# Editing a minibinder against a bacterial SCP domain-containing protein

Target sequence: MLDLTNAARAQGRTCGATAYAAAPALTLNTQLGQAAQGHAADMAAQNYFSHTSKDGRTAGQRIAAAGYAYRTWGENIIAGQPTAQAAVDGWLKSEGHCKNIMNPNFRELGVGYAYKSGTEFGHYWVQNLGTR

Starting binder: DELEEFEKELEENVDPDTAKIIRKLVERFLKKAKNYDEEEKEKEMVKVIDKLYLLIFGSDVPPPEDPESKRKKYVSFAKFMAKFLKRLLKENQ

Structure prediction before any mutation:
Amino acid sequence: MLDLTNAARAQGRTCGATAYAAAPALTLNTQLGQAAQGHAADMAAQNYFSHTSKDGRTAGQRIAAAGYAYRTWGENIIAGQPTAQAAVDGWLKSEGHCKNIMNPNFRELGVGYAYKSGTEFGHYWVQNLGTR
Amino acid sequence: DELEEFEKELEENVDPDTAKIIRKLVERFLKKAKNYDEEEKEKEMVKVIDKLYLLIFGSDVPPPEDPESKRKKYVSFAKFMAKFLKRLLKENQ
């Protein structure tokens, strides 16, 4: 996920009608990763797909609860894609998700993935982006 | 057939894997809705529309400067999808 996200950021691209220059490479952050993995696991375990978790928390609240003192954050979610490449490709085709990936203000990345047979989508992906 | 044309149009606007996921989501809705009354159909349709929106457009950031623009985009999408799904229900009954 990190390498795929950074490969996308390394080139200028257009998200919808908005052109983005190449952005600096992201680095992994453990706290963003804990928030992302917790949300992916929760969506799979409880069979739902939403930015708002079942306990009522937003992405920012999950990120803060993991100890990440954000200046700002972003979250991309997608479900059903069986590989990280398919998830990133899906986000890049979507204007809002693409804008999150290409935002030059984000410096750190956390990734979450869960699979559970019998859920609506099976595969659940979470990408948390942040700046401190 | 109409689902195949819908998936083809989606592939012009989303990646092929997302288009297939959306098709499966719509197919499940159509199968379930055959056994529901009108109130249950509406409730289930709203759930499907929310998931479609998240798959196609959904990203999350701290509150933007113009949350009204974000709401209008959702409402426009939801109105379009509601008409489309209702048409599919009639044609598959």
């Amino acid at each position: 996920m990190l390498d795929l996200t950074n490969a996308a950021r390394a080139q200028g691209r257009t998200c919808g009608a908005t052109a983005y220059a190449a952005a600096p490479a992201l680095t992994l952050n453990t706290q963003l990763g804990q928030a992302a993995q917790g949300h992916a696991a929760d969506m799979a375990a409880q069979n739902y797909f939403s930015h708002t978790s079942k306990d009522g928390r937003t992405a920012g609240q999950r990120i803060a609860a993991a100890g990440y003192a954000y200046r700002t954050w972003g979250e991309n979610i997608i479900a059903g894609q069986p590989t990280a490449q398919a998830a990133v490709d899906g986000w890049l085709k979507s204007e809002g998700h693409c804008k999150n990936i290409m935002n030059p203000n984000f410096r750190e990345l956390g990734v979450g993935y869960a699979y559970k047979s019998g859920t609506e989508f099976g595969h659940y992906w979470v990408q948390n982006l942040g700046t401190r | 057939d109409e689902l195949e044309e819908f998936e083809k149009e989606l592939e012009e606007n989303v990646d092929p894997d997302t288009a297939k996921i959306i098709r499966k989501l719509v197919e499940r809705f159509l199968k379930k809705a055959k056994n529901y009354d009108e109130e249950e159909k509406e409730k289930e349709m709203v759930k499907v529309i929310d998931k479609l929106y998240l798959l196609i457009f959904g990203s999350d950031v701290p509150p933007p400067e113009d949350p009204e623009s974000k709401r209008k985009k959702y409402v426009s999408f939801a109105k379009f999808m509601a008409k489309f799904l209702k048409r599919l229900l009639k044609e598959n009954q």

All structures and binding effects here are predictions, obtained by evaluating computer-modelled interfaces rather than by measurement.

## Helix 2 and the strand

Is I21K/V61A expected to increase the binder's affinity for the target?

Prediction: No; a large decrease is expected. In the starting design, our first incumbent, binder I21 in helix 2 rests against target G80, Q81 and F121, while V61 in the strand only grazes the target. The candidate cannot be placed reliably. A charge on that largely nonpolar patch may be costly, but the smaller side chain at 61 could also contribute.

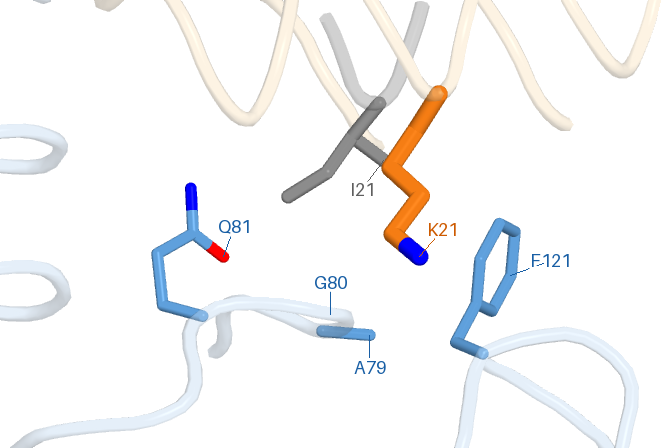
I21K beside target A79, G80, Q81 and F121, with the old side chain gray, the new one orange and target residues blue. In every panel, a dashed line is a polar contact in that particular model; the text follows the consensus of the predictions, so the two can differ.

Is L55T/D60V tolerated without loss of predicted affinity?

Prediction: No, much is lost. Binder L55 in helix 3 leans on target F49, and D60 lies against target H51 and W73 while pairing its backbone with E75. Valine removes a negative charge near E75, which sounds helpful, yet no dependable pose emerges. Either edit could be responsible.

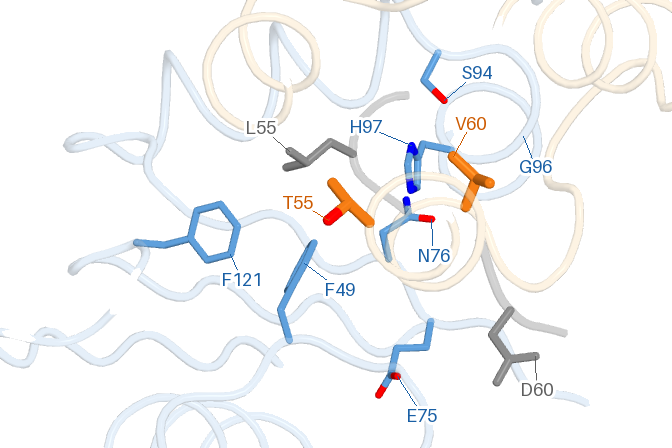
L55T/D60V, laid onto the incumbent's pose, near target F49, E75 and H97.

Would L25F/D60L tighten or loosen the modelled grip on the target?

Prediction: Loosen it. Binder F25 meets target E120 and F121 just as leucine does. L60 keeps the aspartate's contacts and adds a backbone hydrogen bond to target N100. Elsewhere, binder L55 gains target F121, but binder K51 loses it and D15 leaves target D89 and G90. Relieving the charge repulsion is apparently not enough to carry this pair.

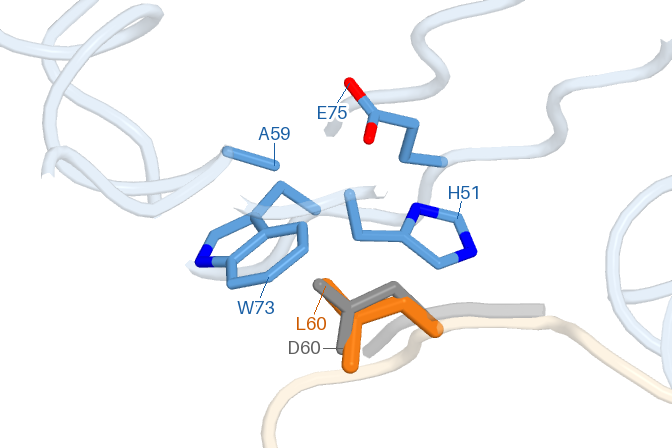
D60L among target H51, W73 and E75.

## The end of helix 3

Is L55K/F57W expected to increase affinity?

Prediction: No; a steep drop is expected. Lysine brings a charge to the contact with target F49, and tryptophan enlarges binder F57, which only brushes target S94, G96 and H97. The model settles on no trustworthy arrangement, so neither edit can be singled out.

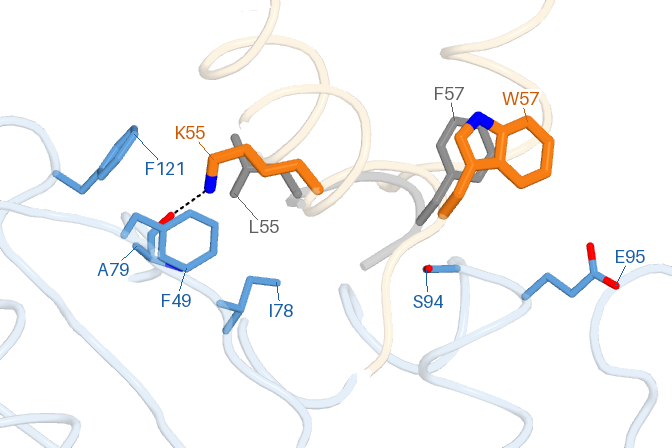
L55K/F57W near target F49, I78, S94 and F121.

Is V14Q/L54D tolerated without loss of predicted affinity?

Prediction: No, the loss is large. Binder V14, in a loop, scarcely reaches target K93, whereas L54 sits against target F49. The candidate's placement is uncertain. Aspartate is the likelier culprit, since covering a carboxylate with an aromatic ring strips away water and offers little in return.

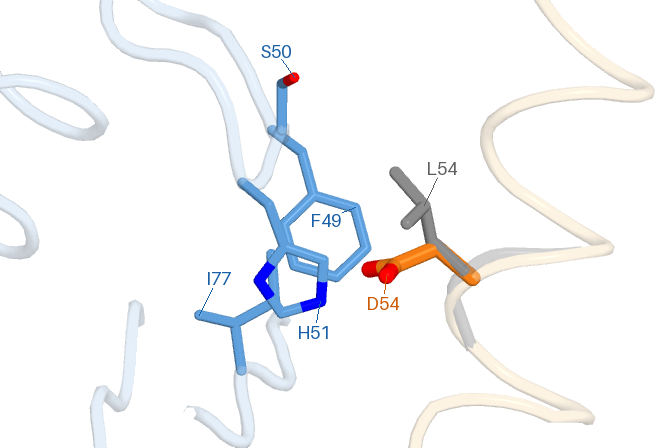
L54D, laid onto the incumbent's pose, beside target F49, S50, H51 and I77.

Would V14D/L54M tighten or loosen the modelled grip?

Prediction: Loosen it. Binder M54 stays hydrophobic and reaches beyond target F49 to H51 and I77. D14 remains at the fringe of target K93, while its neighbor D15 loses target D89 and G90. The wider reach at 54 may be offset by methionine's flexibility or by the disturbed loop.

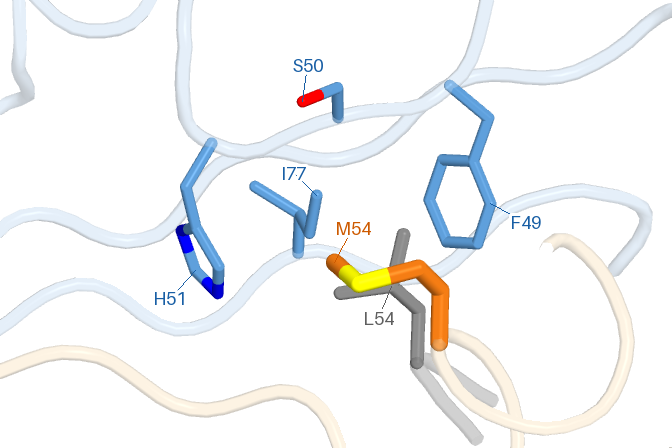
L54M against target F49, S50, H51 and I77.

Is L54R/F57M expected to increase affinity?

Prediction: No; a large decrease is expected, with no reliable pose. Arginine replaces the binder leucine next to target F49, and methionine removes the ring at 57. Charges of both signs at 54 have now accompanied large losses, suggesting a nonpolar site, though each comes with a second edit.

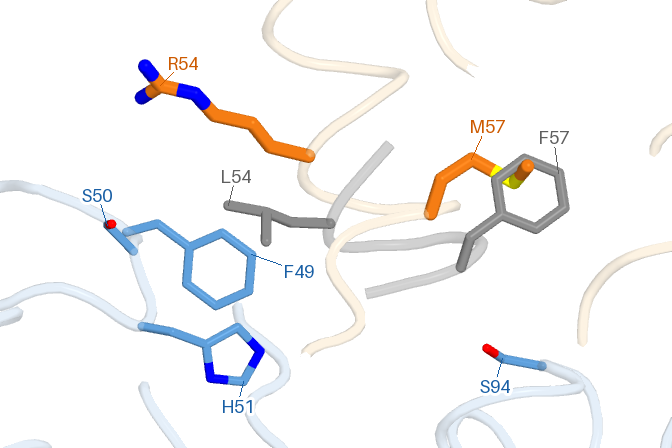
L54R/F57M near target F49, S50, H51 and S94.

Is E12D/L55Q tolerated without loss of predicted affinity?

Prediction: Yes, with affinity about unchanged, so the incumbent stays. Binder residue 12, in helix 1, hardly meets target K93 in either form. Q55 keeps the contact with target F49 and adds a hydrogen bond to the backbone of target A79, while binder D15 loses target G90. Position 55 can evidently be polar, perhaps because glutamine is long enough to cover the ring and find a partner.

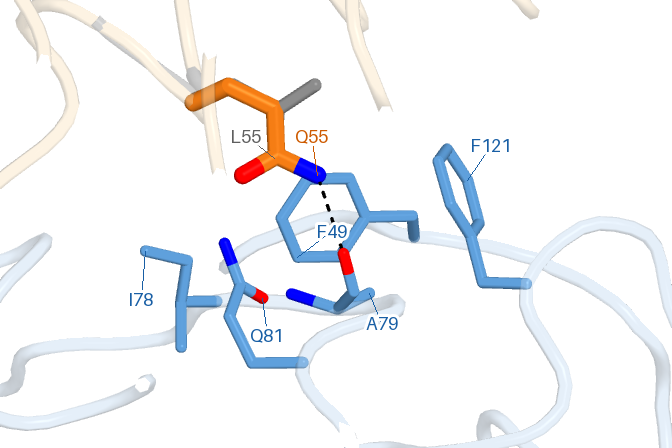
L55Q among target F49, I78, A79, Q81 and F121.

Would F57T/V61H tighten or loosen the modelled grip?

Prediction: Loosen it greatly. Binder T57 skims the same target residues as phenylalanine, and H61 has no lasting contact. Binder D60 gains hydrogen bonds to target S50 and H51, but S59 loses its hold on target G96, and D15 leaves target D89. Residues with little direct contact may still shape the segment that does the binding.

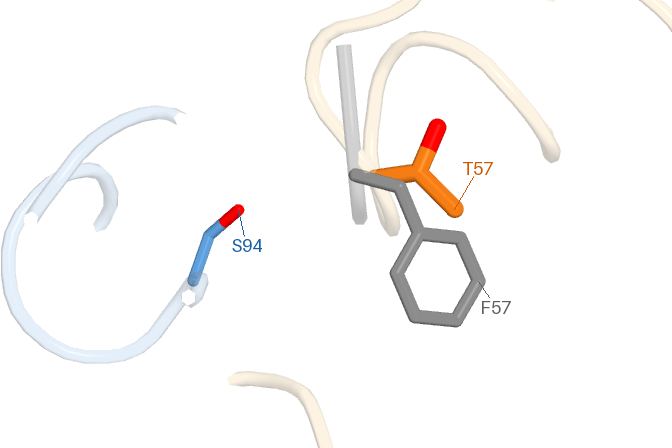
F57T beside target S94.

Is I21L/L54A expected to increase affinity?

Prediction: No; a sharp decrease is expected. Leucine changes the branching of the binder side chain facing target G80, Q81 and F121, and alanine removes most of the one covering target F49. No convincing pose results. Both remain nonpolar, so size or shape probably matters at one or both sites.

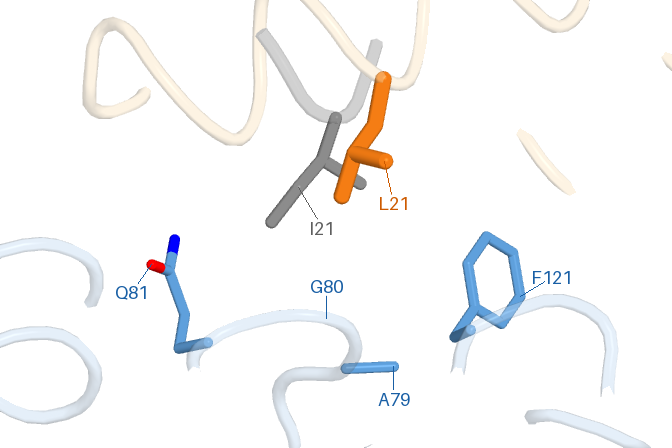
I21L beside target A79, G80, Q81 and F121.

## The strand and the residues leading into it

Is L52I/P62K tolerated without loss of predicted affinity?

Prediction: Yes, and affinity even improves greatly. Binder residue 52 has no lasting target contact before or after. P62 simply rests on target W73, whereas K62 also touches target Y70 and forms a backbone-to-backbone hydrogen bond with W73. Proline lacks the amide hydrogen that strand pairing uses, so replacing it plausibly extends the pairing, although an indirect effect of L52I cannot be excluded. Both edits enter the incumbent.

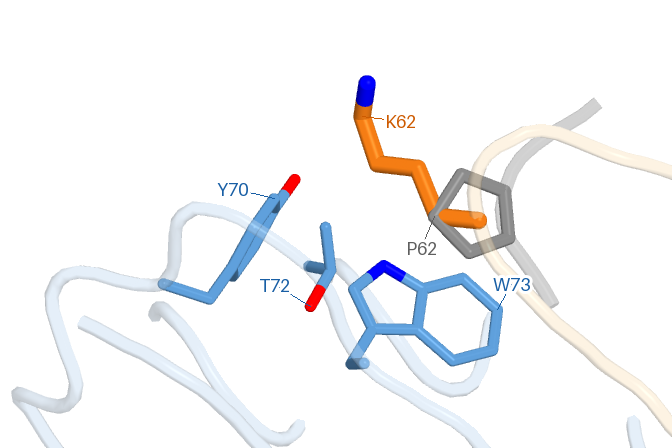
P62K alongside target Y70, T72 and W73.

Would L54I/S59G tighten or loosen the modelled grip?

Prediction: Tighten it. Binder I54 spreads from target F49 to S50, H51 and I77, and its backbone hydrogen-bonds to target H97. G59 gives up serine's snug contact with target G96 and H97 but keeps a backbone bond to H97. Binder L55 gains target I78, K51 shifts toward target F49, and D15 gains target K93, while G58 sheds some hydrogen bonding. Glycine's flexibility may help isoleucine seat itself, but their effects are not separated. Both edits are carried forward.

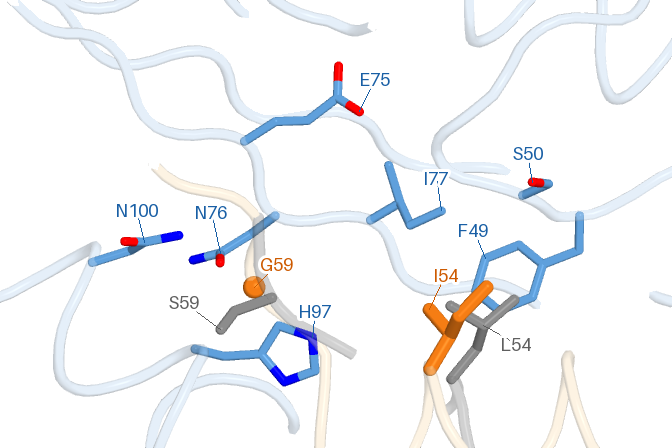
L54I/S59G near target F49, S50, I77 and H97.

Is L55V/V61I expected to increase affinity?

Prediction: No; a decrease is expected. Binder I61 makes firmer contact with target F106, and K51 moves closer to target E120. However, the shorter V55 keeps target F49 but loses I78, while binder I54 loses target S50 and H51 and D15 loses target K93. Thinner packing around helix 3 may outweigh the gains.

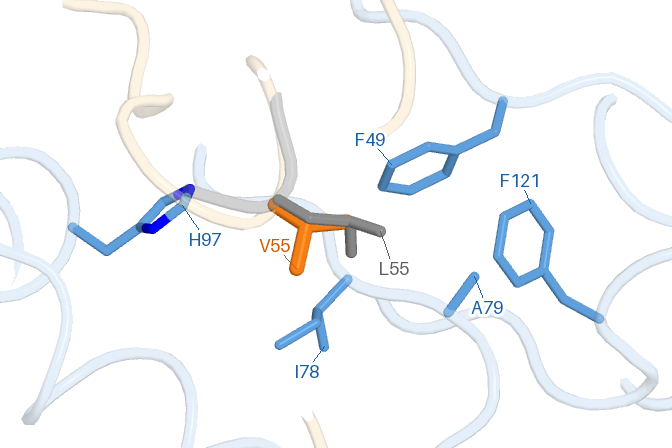
L55V near target F49, I78, A79 and F121.

## Around the rim and back to the center

Is V14A/D15T tolerated without loss of predicted affinity?

Prediction: Yes, with affinity essentially unchanged. Binder A14, like valine, only grazes target K93, and T15 adds target D89 to its contact with K93. Binder K51 again nears target E120, and I54 loses target S50 and H51. That same loss accompanies L55V/V61I, so it may not explain the earlier decline alone. The incumbent stays.

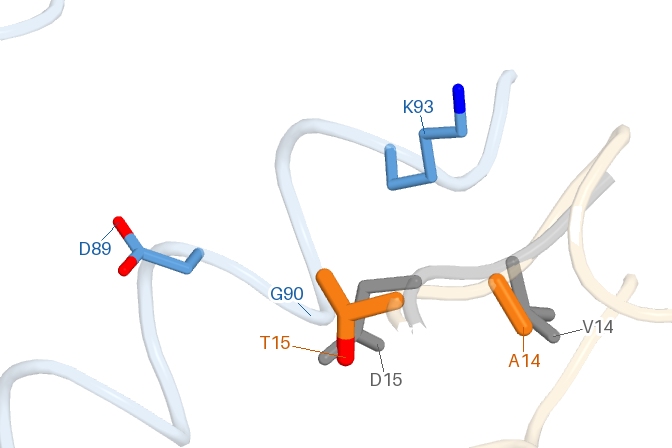
V14A/D15T beside target D89, G90 and K93.

Would E12K/R28Q tighten or loosen the modelled grip?

Prediction: Neither, likely. Reversing the charge at binder position 12 leaves it marginal to target K93. In helix 2, Q28 loses arginine's hydrogen bond to the backbone of target E120, and binder I21 loses target Q81. The arginine's bond seems dispensable, perhaps because water readily replaces it. Neither edit is kept.

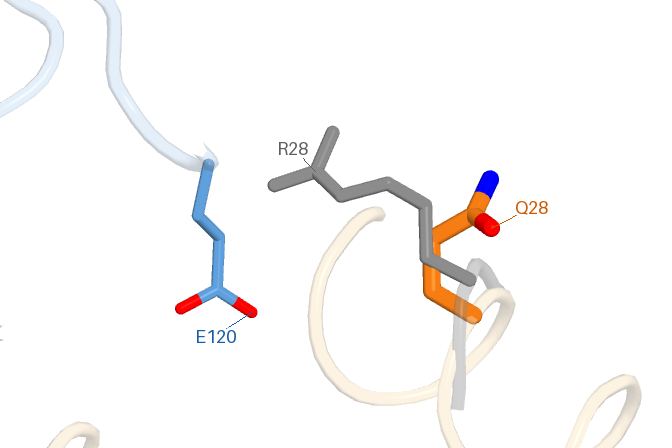
R28Q near target E120.

Is L55A/F57L expected to increase affinity?

Prediction: No; a large decrease is expected, and the pose becomes uncertain. Alanine removes most of the binder side chain touching target F49 and I78, and leucine replaces a phenylalanine that just brushes target S94. Every candidate replacing F57 fares far worse, hinting at a structural role, though none changes it alone.

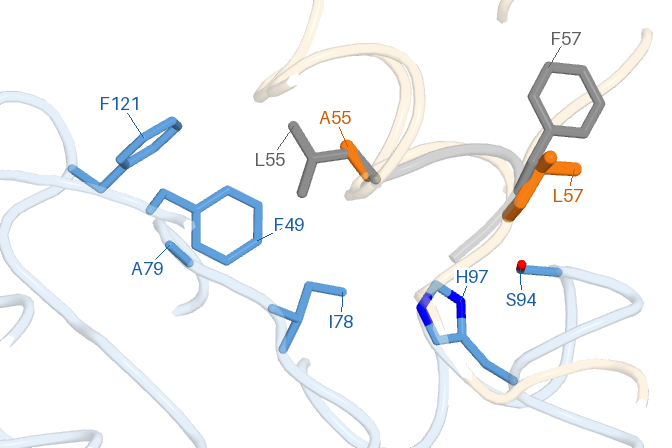
L55A/F57L, laid onto the incumbent's pose, near target F49, I78, S94 and H97.

Is D15S/K62N tolerated without loss of predicted affinity?

Prediction: Yes, affinity stays about level, and the incumbent is retained. Binder S15 has only a faint touch on target K93, where aspartate sits closer. N62 preserves both the contact and the backbone hydrogen bond with target W73. This supports the inference that position 62 needs an available backbone amide more than a positive charge.

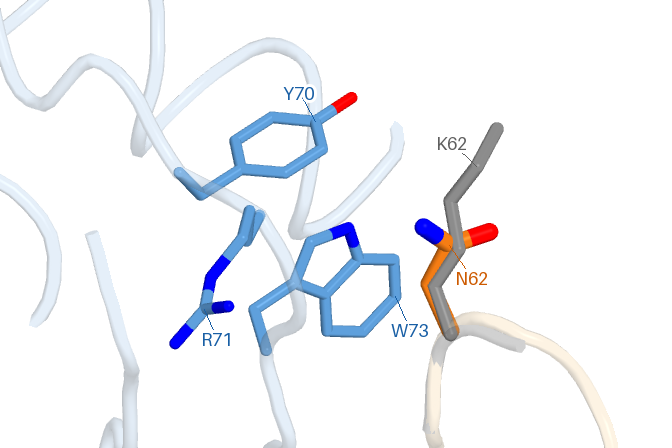
K62N alongside target Y70, R71 and W73.

## The whole interface

The best design carries L52I/L54I/S59G/P62K. It is predicted to bind far better than the start, with a confidently modelled interface.

Final binder: DELEEFEKELEENVDPDTAKIIRKLVERFLKKAKNYDEEEKEKEMVKVIDKIYILIFGGDVKPPEDPESKRKKYVSFAKFMAKFLKRLLKENQ

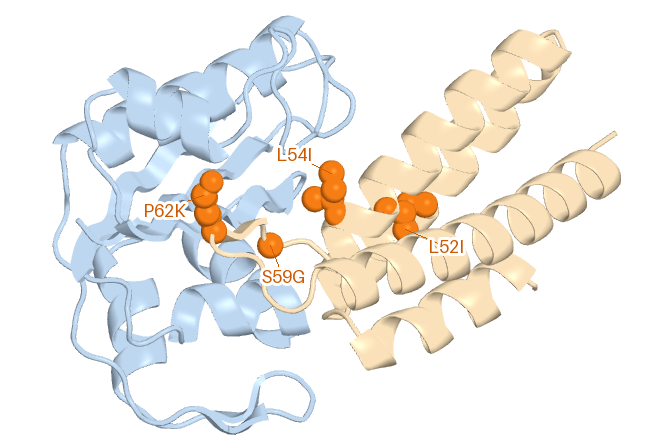
The final complex, with the target pale blue, the binder pale orange and side chains that differ from the start as orange spheres.

What does this target want from a binder? Because edits come in pairs, preferences at single positions remain inferences. The predictions favor a strand whose backbone pairs with target E75 and W73 through binder positions 60 and 62. At 62, lysine or asparagine serves, and proline is best avoided. At 60, neither hydrophobic replacement improves on aspartate in the pairs tried.

Around target F49, they favor a substantial nonpolar side chain at binder position 54, best of all isoleucine accompanied by G59, whose backbone bonds to target H97. Charged residues and alanine at 54 are best avoided. Position 55 suits leucine or glutamine, while shorter side chains and lysine appear only in poorer candidates.

The predictions also favor keeping binder I21 and L25 against target F121, and leaving F57 and V61 alone despite their slight contacts. Binder positions 12, 15 and 28 offer more freedom, as does alanine at 14, with little predicted gain or loss.